Researcher: The target is a GntR family transcriptional regulator from Bacillota, possibly just one domain of it.

Target sequence: MFELDVRSRRPIYEQLVDKIKESIISQILKPDEKLPSVRMLSKELTINPNTIQKAYSELERQGYIYSIPGKGNFVAPIDLMPNQQKLKEIKLQLTHLLAEAIYLGLTKKELNEWFDEAKRKTEGGQIDDQSSTSQ

Starting binder: DDEDAQELLLRLLQADDPADARRYYRRFQRRQRQRGGGDPEFAAWVERVFRRLLRFLRRRRRRARRARRRRRRR

Co-folded model of the target and the binder:
């Protein structure tokens, strides 16, 4: 079990962004659901409000949340995300990572296993995709 | 502050099995009681996140067990 990431090497801002994003992708945080306010999280977690504001701003820039002035921050609806442009940006980043992984020995079989793992994280194990792929 | 609220929340969100999720949630509840209960809206939000996370992790574990059983049969 991984412990003590808070002390290791990654800023709390990055960890908050990653975990909130993962929770949205996994539908643990649901579309249009209100997130705790910056002030509430700062008080309850004893975290500098600028750190939380930075995390929320980054999530909004990426399209995972939206803000309504005077009302707060909310999980973005899936149908309002700029899917095509976001996927294009993700494709560019992913292609770079895959090229490096292939250079280091990643096989297509392993890549398929990675895809299945990512799929499970988004659906909570609901999807019954049992297809074996060896290509 | 080895058990501060930010660390416990991050560990809860990072939990990859139901036992860890329950452990960190209960530690979070204990810490919040020691601080005078905290904000009820925040506590309700954390509880919703915990319950949804617990359900998600249990479903993922069931799916992983079924996948292993299918490989052994083949």
């Amino acid at each position: 079990m991984f412990e003590l990431d808070v002390r290791s090497r990654r800023p709390i801002y990055e960890q908050l962004v990653d975990k909130i994003k993962e929770s949205i992708i996994s539908q643990i945080l649901k579309p249009d659901e209100k997130l705790p306010s910056v002030r509430m999280l700062s008080k309850e977690l004893t975290i500098n409000p600028n750190t939380i504001q930075k995390a929320y701003s980054e999530l909004e820039r990426q399209g995972y949340i939206y803000s309504i002035p005077g009302k707060g921050n909310f999980v973005a609806p899936i149908d309002l995300m700029p899917n095509q442009q976001k996927l294009k940006e993700i494709k560019l980043q992913l292609t770079h990572l895959l090229a490096e992984a292939i250079y280091l020995g990643l096989t297509k079989k392993e890549l398929n296993e990675w895809f299945d793992e990512a799929k499970r994280k988004t659906e909570g194990g609901q999807i019954d995709d049992q297809s074996s792929t060896s290509q | 502050d080895d058990e501060d609220a930010q660390e416990l929340l991050l560990r809860l969100l990072q939990a990859d099995d139901p036992a860890d999720a329950r452990r960190y949630y209960r530690r979070f509840q204990r810490r919040q009681r020691q601080r005078g209960g905290g904000d009820p809206e925040f506590a309700a939000w954390v509880e919703r996140v915990f319950r949804r996370l617990l359900r998600f992790l249990r479903r993922r574990r069931r799916r992983a067990r079924r996948a292993r059983r299918r490989r052994r049969r083949r």

Modeller: All structures and binding outcomes here are computed predictions, not laboratory measurements.

Researcher: True or false: changing the binder's E to D at position 7 and E to K at 41 weakens binding.

Modeller: False; predicted binding barely shifts. Position 7, in helix 1, has no lasting contact either way. In helix 3, E41 rests against target M40, while K41 only grazes it. The working design stays.

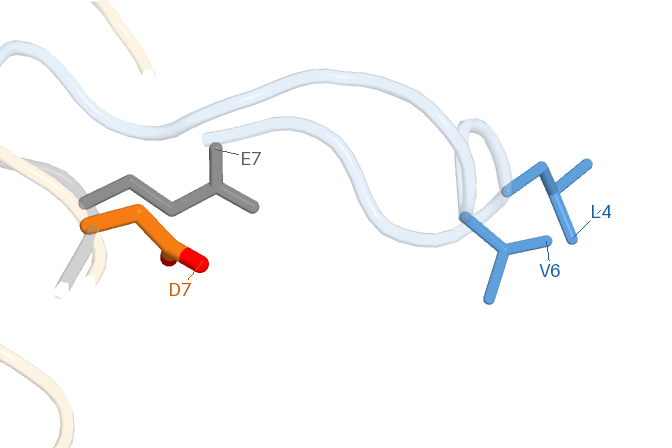
E to D at 7 with target L4 and V6; close-ups show old side chains gray, new ones orange and target residues blue. Only one of the repeated predictions is pictured each time, with dashes for its possible hydrogen bonds; a bond that most other predictions lack is treated as absent in the text.

Researcher: Is the interaction likely to be reinforced by L to V at position 10 and R to K at 31?

Modeller: No, likely left as is, so neither is kept. V10 retains leucine's contact with target Q15 and adds L16, without evident benefit. Position 31, in helix 2, stays off the interface.

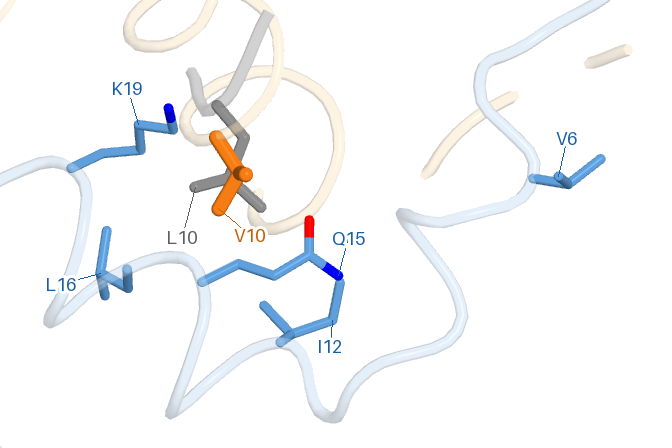
L to V at 10, with target I12, Q15, L16 and K19.

Researcher: Does R to I at position 52 weaken or strengthen binding?

Modeller: It weakens predicted binding and is dropped. R52, in helix 3, hydrogen-bonds to the target's I28 backbone, lies against I28 and K30, and forms a salt bridge with E33. Isoleucine keeps only the I28 packing, so the polar links probably matter.

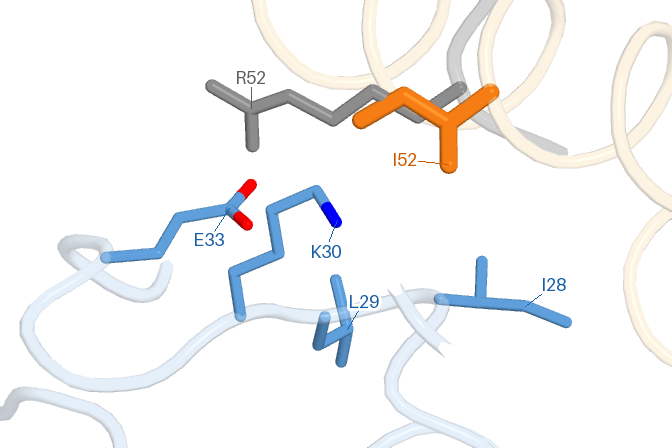
R to I at 52, with target I28, K30 and E33.

Researcher: True or false: F to I at position 42 with F to H at 56 makes a weaker binder.

Modeller: True, far weaker in prediction, with no reliable bound arrangement, so both are discarded. In helix 3, F42 nestles among target P36, M40, L41, E44 and L45, while F56 covers S26, I28, K121 and G124. Losing either hydrophobic ring could be responsible.

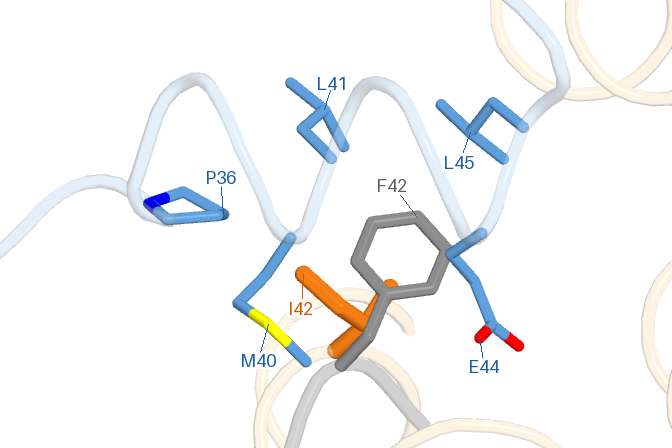
F to I at 42, with target P36, M40, L41, E44 and L45.

Researcher: Are F to K at position 42 and R to Y at 63 likely to reinforce the interaction?

Modeller: No, likely undermined, and neither stays. The binder sits differently, with K42 holding no lasting contact; a charge presumably suits that largely hydrophobic patch poorly. R63 only brushed target D128, whereas Y63 touches and hydrogen-bonds to R120, without rescuing the pair.

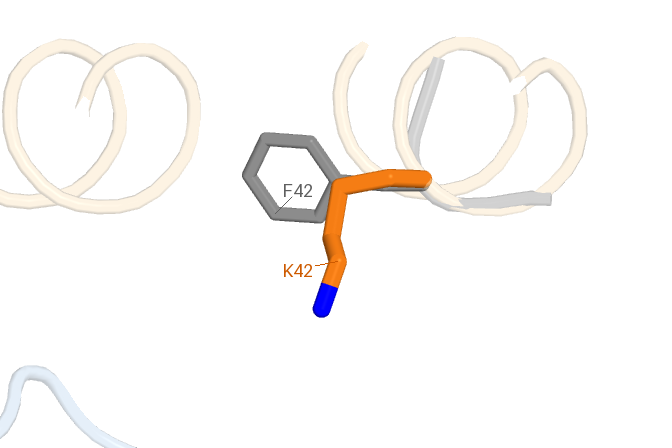
F to K at 42, the old binder overlaid on the new pose, with no target residue near enough to draw.

Researcher: Does Q to A at position 6 weaken or strengthen binding?

Modeller: It strengthens predicted binding and enters the working design. Both residues touch target I47, so the contacts don't explain the gain. Perhaps small, helix-favoring alanine suits that nonpolar neighbor better than an amide does.

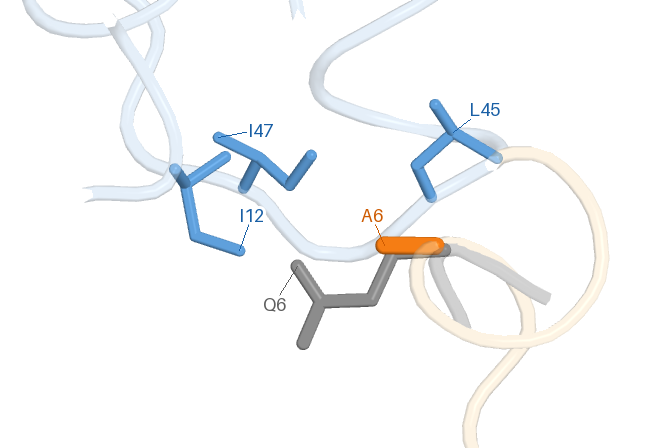
Q to A at 6, with target I12, L45 and I47.

Researcher: True or false: E to L at position 3 with F to Y at 56 weakens binding.

Modeller: False; the prediction hardly moves, and neither is adopted. Loop position 3 stays clear of the target. Y56 preserves the ring's contacts with target S26 and I28 and also reaches K121 and E123, so a hydroxyl seems tolerated.

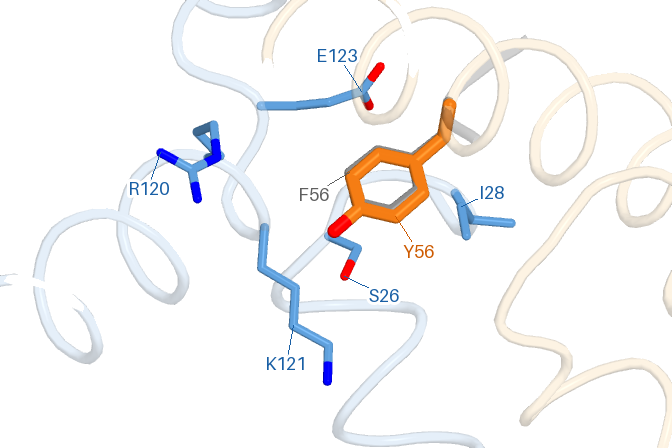
F to Y at 56, the old binder overlaid on the new pose, with target S26, I28, K121 and E123.

Researcher: Is R to Q at position 70 likely to reinforce the interaction?

Modeller: No, likely unchanged, so R70 stays. Neither residue, late in helix 3, holds on to the target.

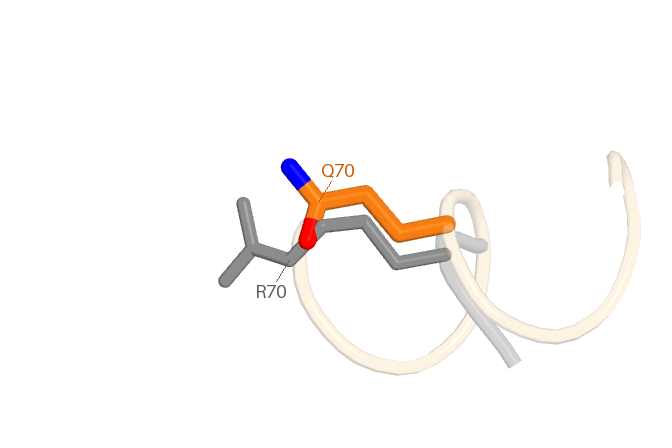
R to Q at 70, the old binder overlaid on the new pose, with no target residue near enough to draw.

Researcher: Does F to R at position 42 weaken or strengthen binding?

Modeller: It greatly weakens predicted binding and is rejected. No dependable pose remains. This substitution isolates position 42: charged arginine apparently cannot replace the ring among target P36, M40, L41 and L45.

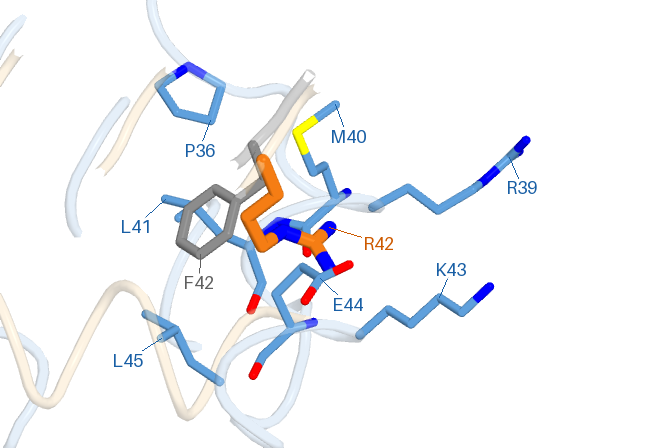
F to R at 42, the variant overlaid on the earlier pose, with target P36, M40, L41, E44 and L45.

Researcher: True or false: D to A at position 39 with W to M at 45 weakens binding.

Modeller: True, and the predicted loss is large, so both go. In the loop, A39 keeps the backbone hydrogen bond to target E44, removes a nearby like charge and touches M40. In helix 3, W45 spans target L29 and P36, but methionine reaches only P36. I suspect the lost ring, though neither substitution is isolated.

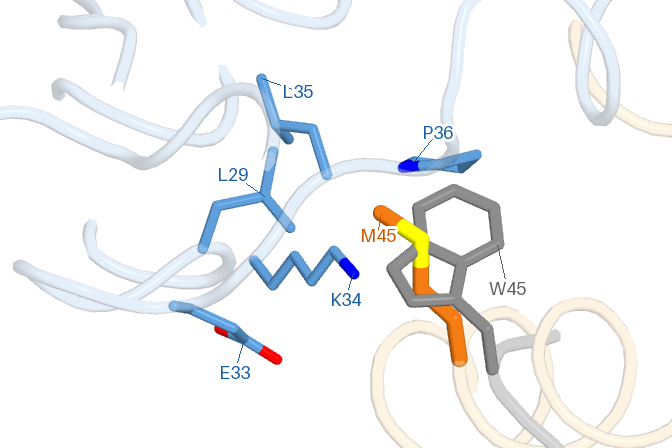
W to M at 45, with target L29, L35 and P36.

Researcher: Are R to V at position 52 and R to F at 63 likely to reinforce the interaction?

Modeller: No, likely badly undermined; neither is kept. V52 retains only packing against target I28, and F63 loses arginine's hydrogen bond to the Q126 backbone. Binder W45 gains a hydrogen bond to target E33, while binder F42 loses target L45. This echoes isoleucine at 52, though both substitutions may contribute.

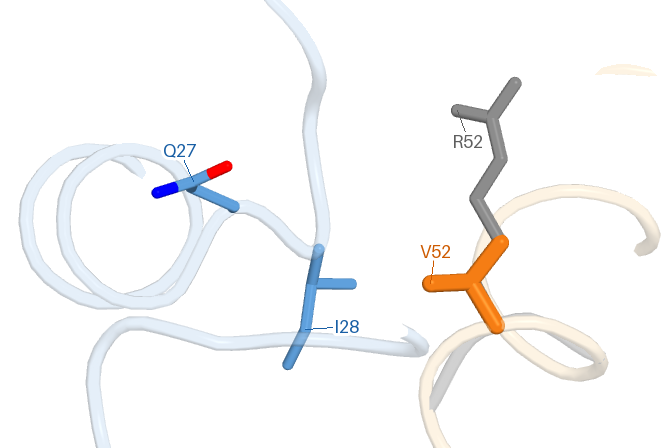
R to V at 52, the old binder overlaid on the new pose, with target Q27 and I28.

Researcher: Does E to M at position 41 weaken or strengthen binding?

Modeller: Neither; predicted binding is steady, and E41 stays. Methionine only skims target M40, where glutamate rested, so removing the charge seems insufficient to help.

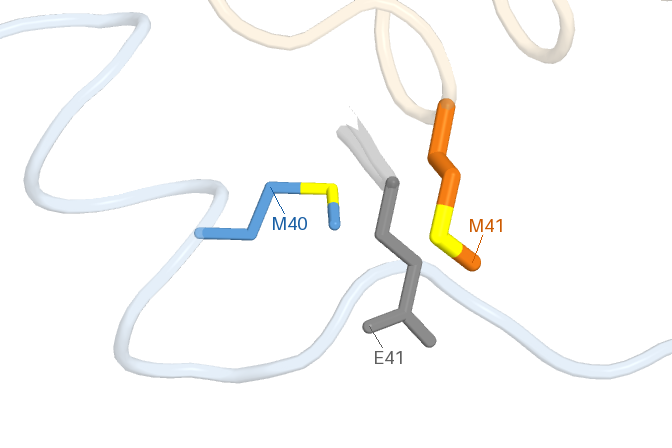
E to M at 41, with target M40.

Researcher: True or false: L to Y at position 9 with G to E at 38 weakens binding.

Modeller: True, sharply in prediction, so both are dropped. Y9 touches target L45 as leucine did; binder F28 joins it, while binder L10 loses target K19. Loop position 38 still grazes target E44. Glutamate might repel E44 or strain the loop, or tyrosine's hydroxyl might fit poorly.

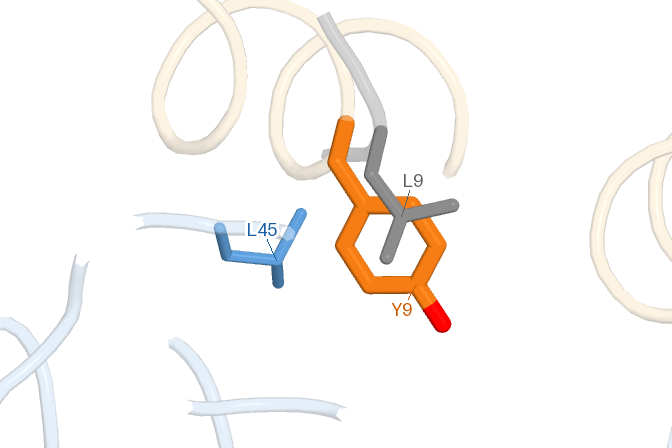
L to Y at 9, with target L45.

Researcher: Is F to W at position 42 likely to reinforce the interaction?

Modeller: No, likely much the same, so F42 remains. Tryptophan covers the same target patch, suggesting another aromatic fits. Binder Q32 and D39 lose their hydrogen bonds to target E44, possibly offsetting any benefit.

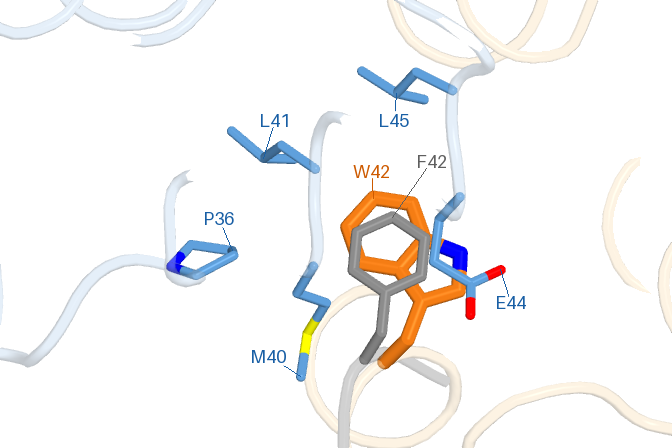
F to W at 42, with target P36, M40, L41, E44 and L45.

Researcher: Do A to Q at position 6 and V to G at 49 weaken or strengthen binding?

Modeller: They greatly weaken predicted binding and are discarded. Q6 touches target L45 as well as I47, but reverses an earlier gain. V49 brushes target I28 and L29, glycine only I28. Glycine may add to the damage by loosening helix 3.

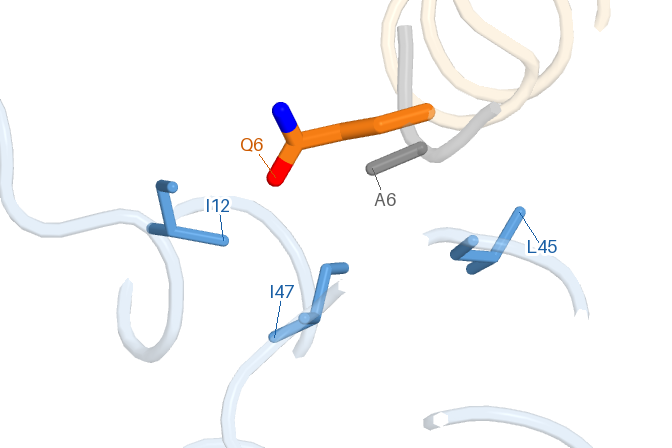
A to Q at 6, with target I12, L45 and I47.

Researcher: True or false: E to I at position 41 with L to K at 53 weakens binding.

Modeller: False, predicted binding grows stronger, and both join the working design. The partners are unchanged: target M40 for position 41, target I28 for 53. Isoleucine may fit M40 better, and lysine can pack with its carbon chain, but the contacts cannot assign the credit.

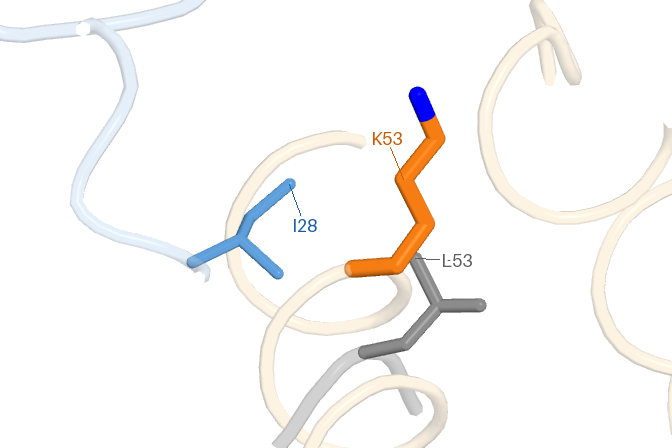
L to K at 53, with target I28.

Researcher: Are L to F at position 9 and R to Q at 74 likely to reinforce the interaction?

Modeller: Yes, likely reinforced, and both are carried forward. F9 lies against target L45, now joined by binder F28, while terminal position 74 stays unengaged. The ring is the plausible cause, though not isolated. F28 also made this contact in the tyrosine variant, so it guarantees nothing.

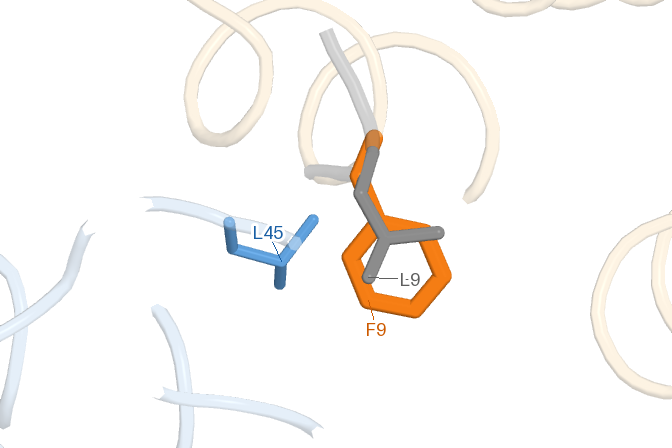
L to F at 9, with target L45.

Researcher: Do D to S at position 39 and A to G at 67 weaken or strengthen binding?

Modeller: Neither; predicted binding holds steady, and they are not kept. S39 preserves the backbone hydrogen bond to target E44 and removes the like charge, without evident gain. Position 67 has no lasting contact either way.

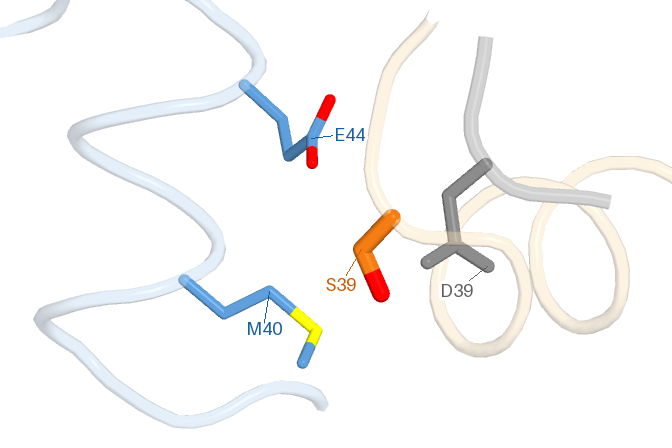
D to S at 39, with target M40 and E44.

Researcher: Which design is best overall?

Modeller: The working design, carrying A6, F9, I41, K53 and Q74, is predicted to bind far better than the start.

Its sequence: DDEDAAELFLRLLQADDPADARRYYRRFQRRQRQRGGGDPIFAAWVERVFRRKLRFLRRRRRRARRARRRRRRQ

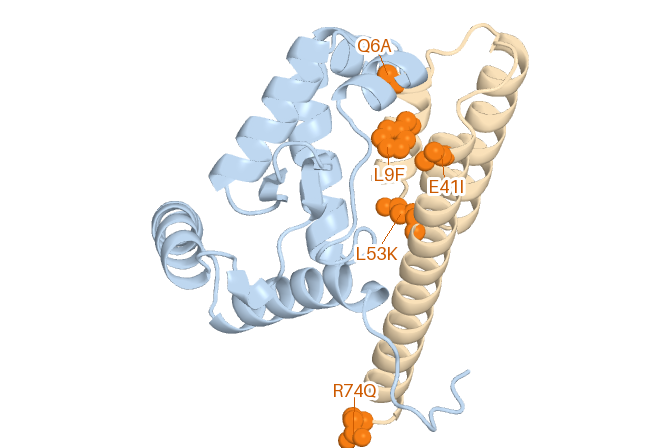
The final complex, with the target pale blue, the binder pale orange and side chains changed from the start as orange spheres.

Researcher: What does this target want from a binder?

Modeller: The predictions favor an aromatic at binder position 42 against target P36, M40, L41 and L45, arginine at 52 linking the target's I28 backbone and E33, and alanine at 6 beside target I47. Paired substitutions, less conclusively, support W45 over target L29 and P36, F or Y at 56 by target S26 and I28, F9 against target L45, and I41 together with K53.

They disfavor positive charge at 42 and branched hydrophobic residues at 52. Glutamate at 38, tyrosine at 9 and glycine at 49 are suspect, each seen only in a pair. Substitutions away from the interface offer little predicted benefit.